Engineer: The target is a bacterial YCII-related domain-containing protein: MFIISLNYIKAIGEIEAHIDAHNDFLNKYYADRKFLISGRKNPRTGGIIIAQNATIEEIKEIIKEDPFHQYEVAEYEITEFLPTKFNADLKTILQAL

The starting antibody Fv, numbered sequentially along each chain, is: VH: EVQLVESGGGVVQPGRSLRLSCAASGFTFSSYFMHWVRQAPGRGLEWVAVISRRGRTTHYVDSVKGRFTISRDNSKNTLYLQMNSLRAEDTAVYFCASEEIEDDYTKLYWGQGTLVTVSS VL: DIQMTQSPSSLSASVGDRVTITCRASQSVSKYLNWYQQKPGKAPNLLIFAASKLESGVPSRFSGSGSGTEFTLTISSLQPEDFAAYYCLQLYDYPFTFGQGTRLEIK

Structure prediction before any mutation:
């Protein structure tokens, strides 16, 4: 599984100009079952995407499709982790490993 | 406590250069966008420049673009403004400011300023 | 660039008066608008952020309202220490821009 951390590098108005296209990008990869959950950071310095069912090389290519990447309004940090403990209610969702 | 202390102001002739510094303390400097704002004597406030957390992006007001360079050294908790080709209209108090975000709202917190006077 | 038009440019009022200062933006800045107070020879101090949220330590007689293009700062009962210059600032898009300022004088 991956934590994709986005950090904004421009003013909020530039982020909001691309937010609808960014949401379309997210919906594509939710539909492809690669994105599990995403949201804004608090404070609003960026966002987080939790991804699965992909290799690190696939994640790097997926990121290039994000309007926030294409318009250079965010930086990306990718952390891969192996889920070894989780709430039992999530077992079916997380057993891809 | 957040503290921003500007220095390096002074009197210079037109066409000369000056470098301002801003020493930051009381917060994690590398986590903040940093700004310069100026105020000409008896005038309103004018935003000058911004630099992102790691210095990867910058933006300038048009009147200083190509002449001023904002930079930062996160290992020294210091913000800089290199001012080249100074003009009389650059005469102002220069404030260092940190961009704090609380929830989804933006605030600027200010230093006390340093005076730059450009005159013959 | 987003222009901020602030009014009035100067204002005289008596202690206890209700005072209103306005800012208009040339395009929407959502709620990314701050109000600052500046006393002579001092740095600006934050009063209101996010158009309407009171900064810690600021007296409750200060309030802000608005969203999008039109914003107000209200002082509900003017005090002698409120003599200062007041500025709005949009923080939506670069360049960040200030209103021209309002000089508040107490009679």
């Amino acid at each position: 599984m991956f934590i994709i951390s986005l950090n904004y590098i421009k003013a909020i108005g530039e982020i909001e100009a691309h937010i609808d296209a960014h949401n379309d990008f997210l919906n594509k990869y939710y539909a492809d079952r690669k994105f599990l959950i995403s949201g804004r950071k608090n404070p609003r310095t960026g966002g987080i995407i939790i991804a699965q069912n992909a290799t690190i090389e696939e994640i790097k290519e997926i990121i290039k499709e994000d309007p926030f990447h294409q318009y250079e309004v965010a930086e990306y940090e990718i952390t891969e982790f192996l889920p070894t403990k989780f709430n039992a209610d999530l077992k079916t969702i997380l057993q891809a490993l | 406590e957040v503290q921003l202390v500007e220095s390096g102001g002074g009197v210079v002739q037109p066409g000369r250069s000056l470098r301002l510094s801003c020493a930051a303390s009381g917060f994690t400097f590398s986590s903040y966008f940093m700004h310069w704002v100026r105020q000409a004597p008896g005038r309103g406030l004018e935003w000058v420049a911004v630099i992102s957390r790691r210095g990867r992006t910058t933006h300038y007001v048009d009147s200083v673009k190509g002449r001023f360079t904002i930079s930062r050294d996160n290992s020294k908790n210091t913000l800089y403004l290199q001012m080249n080709s100074l003009r009389a209209e650059d005469t102002a108090v220069y404030f260092c400011a940190s961009e704090e975000i609380e929830d989804d709202y933006t605030k600027l917190y200010w230093g006390q300023g340093t005076l730059v006077t450009v005159s013959s | 660039d987003i222009q901020m038009t602030q009014s009035p440019s100067s204002l005289s009022a008596s202690v206890g008066d209700r005072v209103t200062i306005t800012c208009r933006a040339s395009q929407s800045v959502s709620k990314y608008l701050n109000w600052y107070q500046q006393k002579p020879g001092k740095a600006p101090n934050l009063l209101i952020f996010a158009a309407s949220k009171l900064e810690s330590g600021v007296p409750s007689r200060f309030s802000g309202s608005g969203s999008g293009t039109e914003f107000t700062l209200t002082i509900s009962s003017l005090q002698p220490e409120d003599f200062a210059a007041y500025y709005c600032l949009q923080l939506y898009d670069y360049p960040f821009t200030f209103g021209q300022g309002t000089r508040l004088e107490i009679k």

Analyst: All structures and binding effects here are computed estimates, not measurements.

Engineer: Is VH R53G a favourable change for binding?

Analyst: No, it is predicted to be unfavourable. In CDR-H2, VH R53 hydrogen-bonds to the backbone of target Y8 and rests against target T45. Glycine has no side chain for either job, but the mutant's pose is too uncertain to interpret. The starting design remains the template.

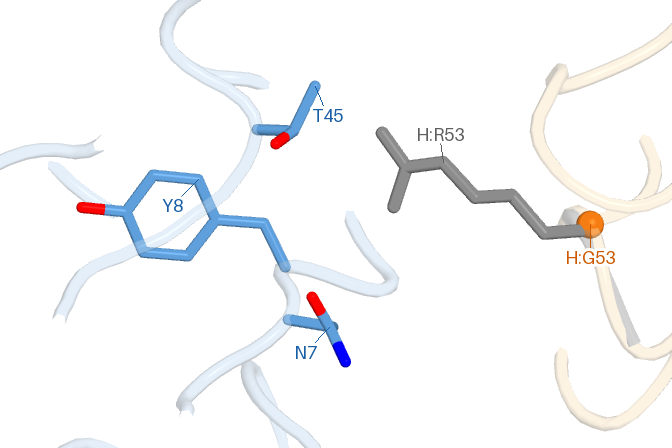
VH R53G laid onto the template's pose near target N7, Y8 and T45, with the old side chain gray, the new residue orange and the target blue. Each close-up shows one of several predicted models, with close polar atoms joined by dashes; a bond that most other predictions lack is treated as absent in the text.

Engineer: Does VL Y94F make the antibody stick better?

Analyst: Yes, predicted binding improves. Either ring at this CDR-L3 position lies against target K10 and A11, so the hydroxyl seems dispensable. VH F33 gains contact with target Y8 and K10, perhaps outweighing the loss of VH R56's salt bridge to target E75. This mutant becomes the template.

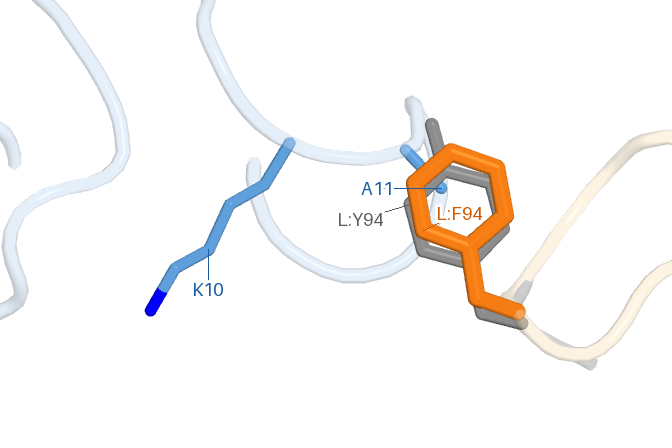
VL Y94F beside target K10 and A11.

Engineer: Should I expect VH R56H to boost binding?

Analyst: No, expect a decline. The arginine, in CDR-H2, lies against target I9 and E75. Histidine is shorter and mostly uncharged, which may suit this acidic neighbourhood less, though no reliable pose emerges to confirm that.

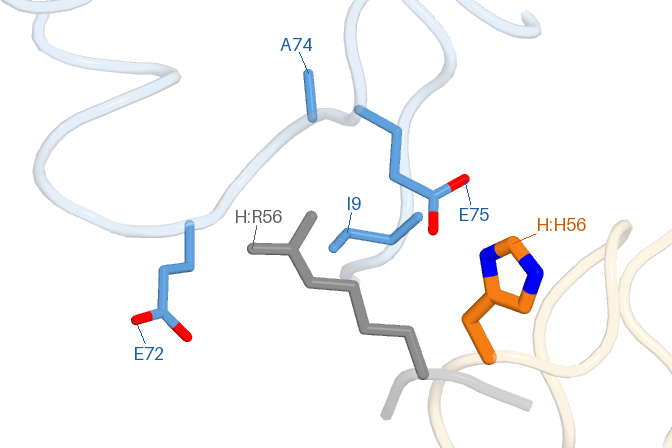
VH R56H with target I9, E72, A74 and E75.

Engineer: How does VL D93L fare against the template?

Analyst: It is predicted to fare better. The CDR-L3 aspartate sits close to target E14, another negative charge. Leucine presumably relieves that repulsion, and it nestles against target G13 and E14. VH R54 gains a salt bridge to target E75, although VH R56 loses touch with that glutamate and VH I101 with target R44. The substitution joins the template.

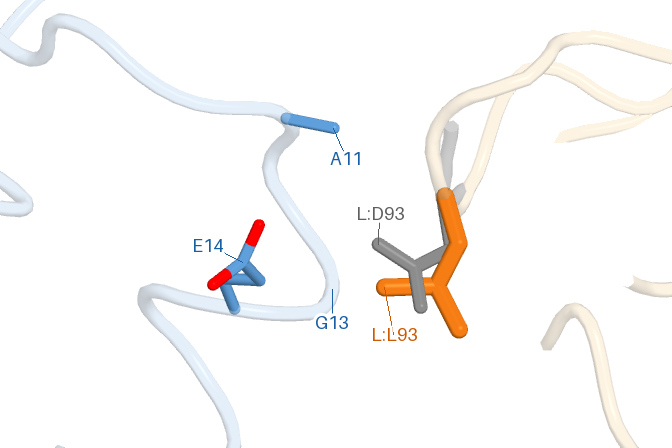
VL D93L near target A11, G13 and E14.

Engineer: Does VH F33L make a better or a worse binder?

Analyst: A far worse one, by prediction. The CDR-H1 phenylalanine covers target Y8, I9 and K10, whereas leucine only grazes Y8. VH T57 also loses its hydrogen bond to the target I9 backbone. Hydrophobicity alone seems insufficient without the broad ring.

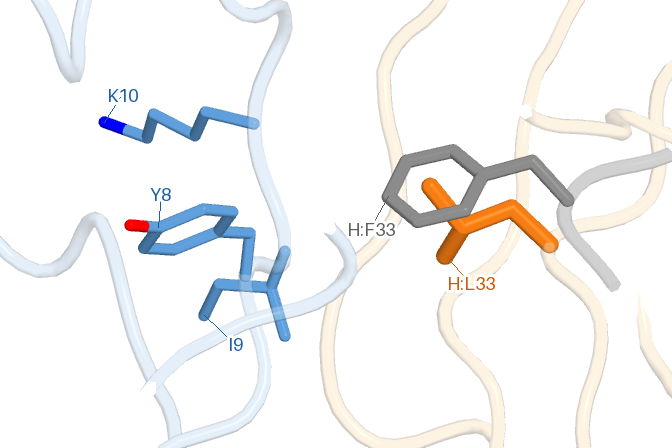
VH F33L beside target Y8, I9 and K10.

Engineer: Is VH R53Y favourable?

Analyst: No, it is computed to be strongly unfavourable. Tyrosine merely brushes target N7, Y8 and T45, without arginine's hydrogen bond to the Y8 backbone. The bond from VH T57 to target I9 goes too. With glycine also ranking lower, the site appears to favour arginine's long, flexible hydrogen-bond donor.

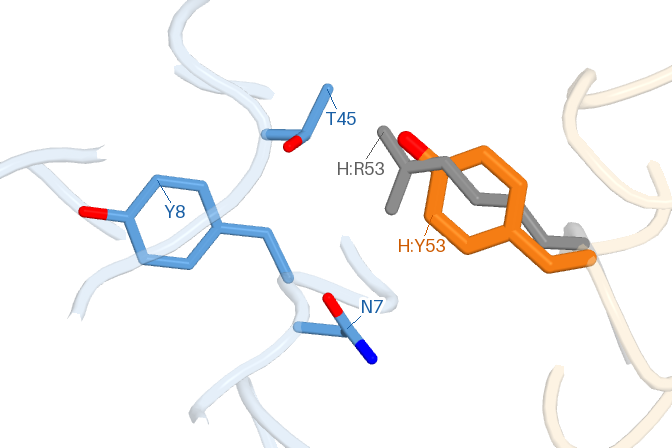
VH R53Y near target N7, Y8 and T45.

Engineer: Does VL Y92R tighten binding?

Analyst: No, predicted binding gets much worse. This CDR-L3 tyrosine lies along target I12, G13 and E16, hydrogen-bonding to E16 and, backbone to backbone, to G13. Arginine keeps only the G13 contacts and forms no salt bridge with E16, despite its charge. CDR-H3 also loses packing against target P43 and R44.

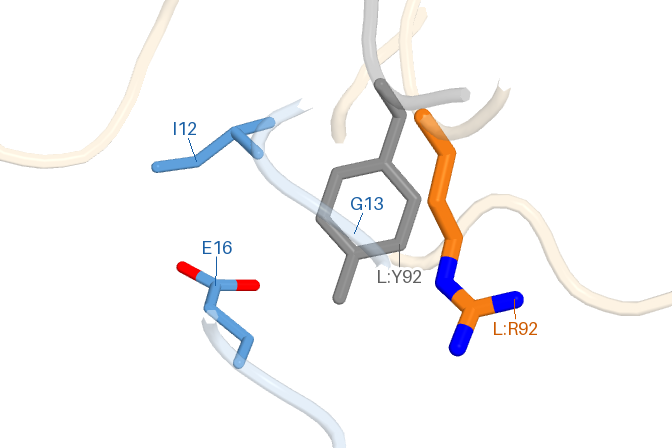
VL Y92R beside target I12, G13 and E16.

Engineer: Should I expect a boost from VH S52V?

Analyst: No, a decline is likely. Valine touches target I9 just as this CDR-H2 serine does, but its neighbours suffer. VH R56 loses contact with I9, VH T57 loses its hydrogen bond there, and VH F33 leaves target Y8. The branched side chain may crowd a tight spot.

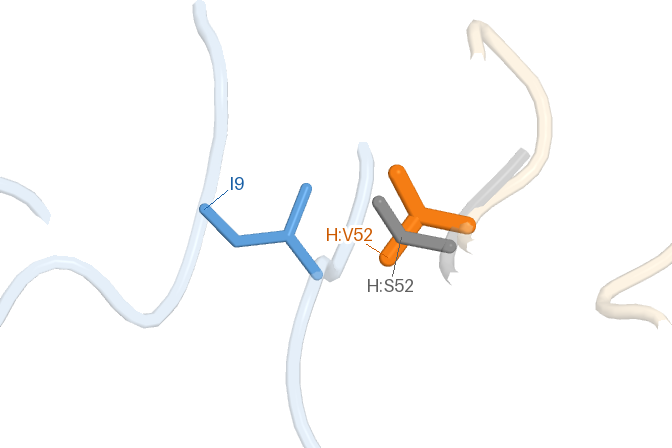
VH S52V against target I9.

Engineer: How does VH S52H compare with the template?

Analyst: It fares far worse in the prediction. Histidine still touches target I9, but VH R53 gives up target Y8 and T45 and bonds to N7 instead, while VH F33 again leaves Y8. Both larger residues disturb their neighbours, which suggests that serine's small size matters.

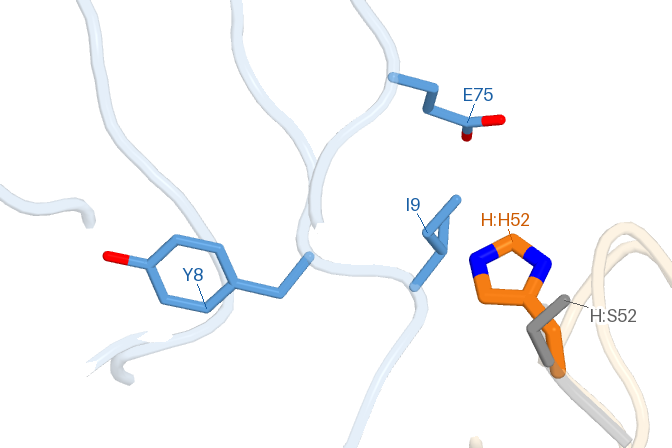
VH S52H with target Y8, I9 and E75.

Engineer: Is the binder better or worse with VH D104G?

Analyst: It is predicted to be much worse. The CDR-H3 aspartate forms a salt bridge with target R40 and lies against target R44. Glycine removes the charge that complements this basic patch and may loosen the loop. That is inference, since the mutant's placement is unreliable.

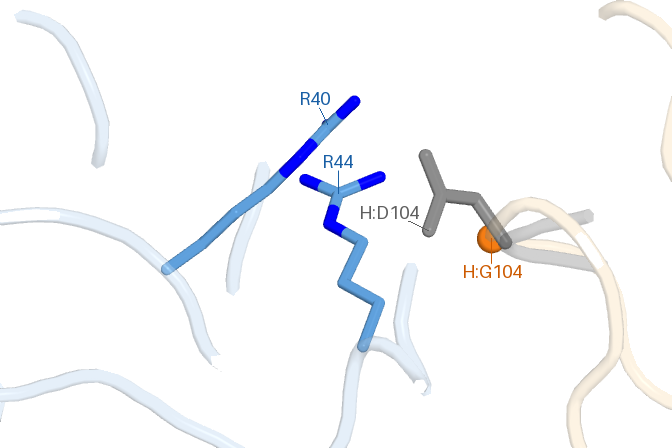
VH D104G laid onto the template's pose near target R40 and R44.

Engineer: Is VH R54G a favourable substitution?

Analyst: No, it is modelled as highly unfavourable. From CDR-H2, the arginine forms salt bridges with target E75 and E77, while glycine makes no consistent contact. Losing the positive partner for this acidic strand is the likely cause.

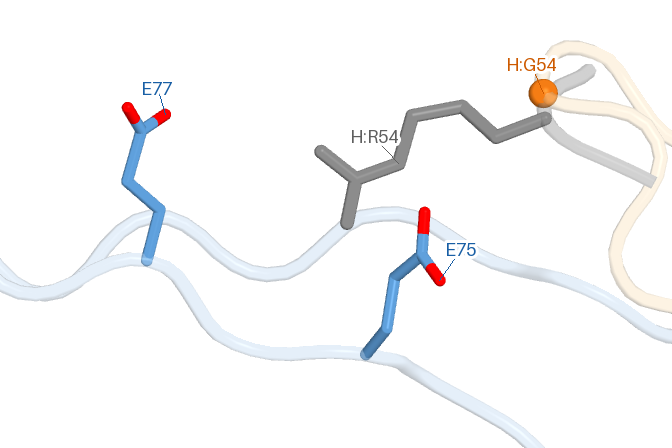
VH R54G near target E75 and E77.

Engineer: Does VL Y32W help the antibody hold on?

Analyst: No, computed binding drops sharply. The CDR-L1 tyrosine rests on target I12 and hydrogen-bonds to target R44. Tryptophan keeps only the I12 contact, and the pose shifts: VH D104 loses target R40 and R44, and VH I101 loses P43. The missing hydroxyl and extra bulk may both contribute.

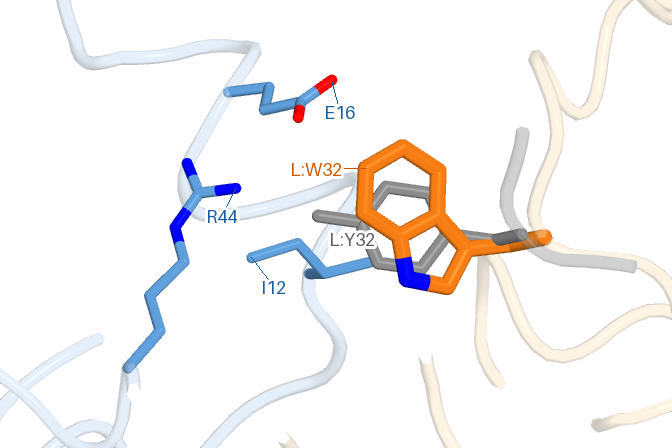
VL Y32W with target I12, E16 and R44.

Engineer: Should I expect VH T106N to boost binding?

Analyst: Yes, a boost is predicted. Neither residue at this CDR-H3 position touches the target consistently, so direct contacts don't explain it. VH I101 regains target R44 and VL Y32 gains a hydrogen bond to target E16, but both also happen in lower-ranked mutants. An effect on loop shape is possible. This is the new template.

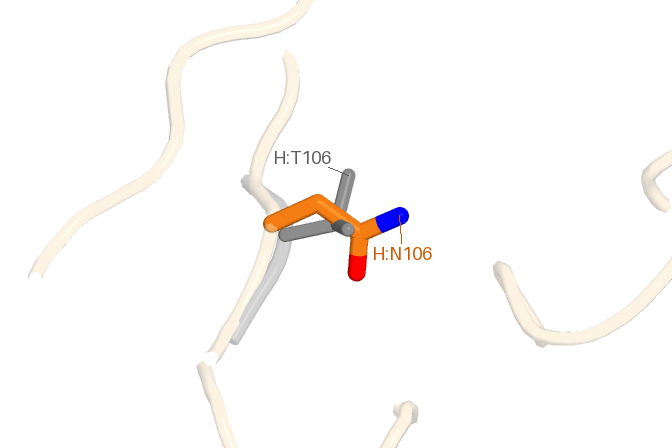
VH T106N, with no target residue close enough to draw.

Engineer: How does VL Y92L fare?

Analyst: Worse than the template, by prediction. Like arginine, leucine keeps the packing and backbone bond at target G13 but loses the I12 contact and the E16 hydrogen bond. The backbone bond survives either substitution, while the rest seems to need tyrosine's ring and hydroxyl.

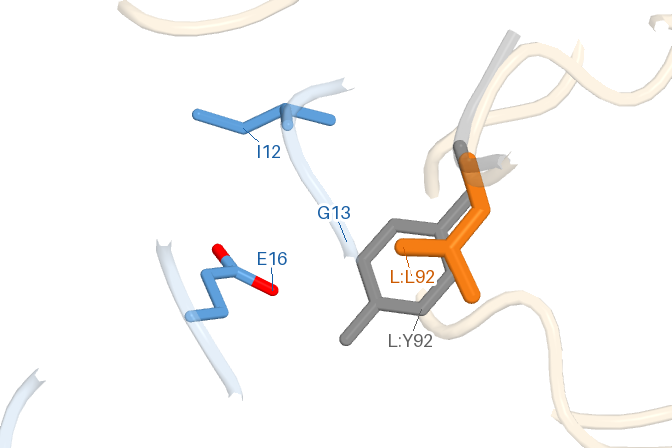
VL Y92L beside target I12, G13 and E16.

Engineer: Does VL Y32L give a better or a worse binder?

Analyst: A far worse binder is expected. Leucine still touches target I12 but cannot make tyrosine's hydrogen bonds to target E16 and R44. Tryptophan also keeps I12 without those bonds, so covering I12 is apparently not enough.

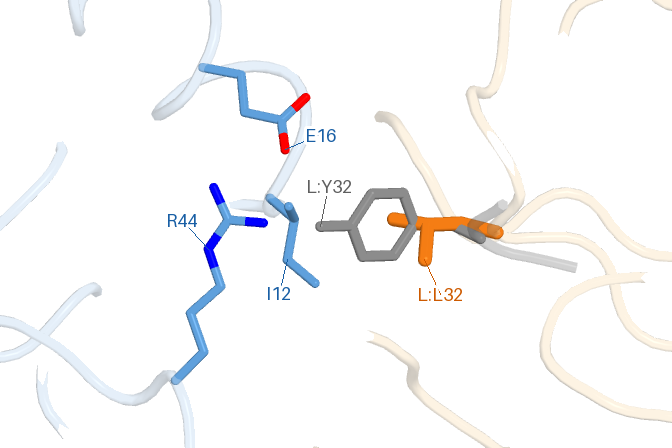
VL Y32L with target I12, E16 and R44.

Engineer: Is VH F33H favourable for binding?

Analyst: No, the prediction is unfavourable. Histidine keeps target I9 but loses phenylalanine's contacts with Y8 and K10. Taken with leucine, this suggests that the position needs a side chain that is both broad and nonpolar.

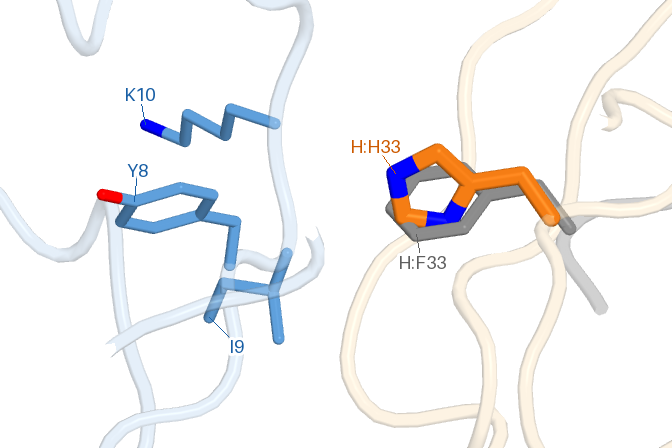
VH F33H beside target Y8, I9 and K10.

Engineer: Which design is best overall?

Analyst: The one combining VL Y94F+D93L with VH T106N. It is predicted to bind far better than the start, with a confidently modelled interface.

Its sequence is: VH: EVQLVESGGGVVQPGRSLRLSCAASGFTFSSYFMHWVRQAPGRGLEWVAVISRRGRTTHYVDSVKGRFTISRDNSKNTLYLQMNSLRAEDTAVYFCASEEIEDDYNKLYWGQGTLVTVSS VL: DIQMTQSPSSLSASVGDRVTITCRASQSVSKYLNWYQQKPGKAPNLLIFAASKLESGVPSRFSGSGSGTEFTLTISSLQPEDFAAYYCLQLYLFPFTFGQGTRLEIK

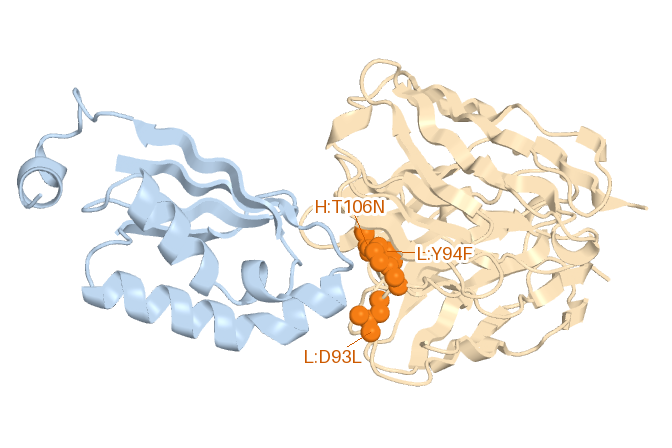
The final complex, with the target pale blue, the binder pale orange and the side chains that differ from the start as orange spheres.

Engineer: What does this target want from a binder?

Analyst: Along target Y8 to A11, the predictions favour nonpolar rings at VH F33 and VL F94, a small residue at VH S52, and backbone hydrogen bonds from VH R53 and T57, with arginine retained at VH R56. Around target I12 to E16, they favour tyrosines at VL Y32 and Y92, which both pack and hydrogen-bond, and leucine rather than aspartate at VL 93.

They also favour complementary charges: VH R54 facing target E75 and E77, and VH D104 facing target R40. VH I101 covers target P43 and R44, VH D103 bonds to the R44 backbone, and asparagine is preferred at VH 106 for unclear reasons. On these predictions, avoid an acid beside target E14, extra bulk at VH 52, replacing VH F33 or those tyrosines, and trimming the charged anchors to glycine.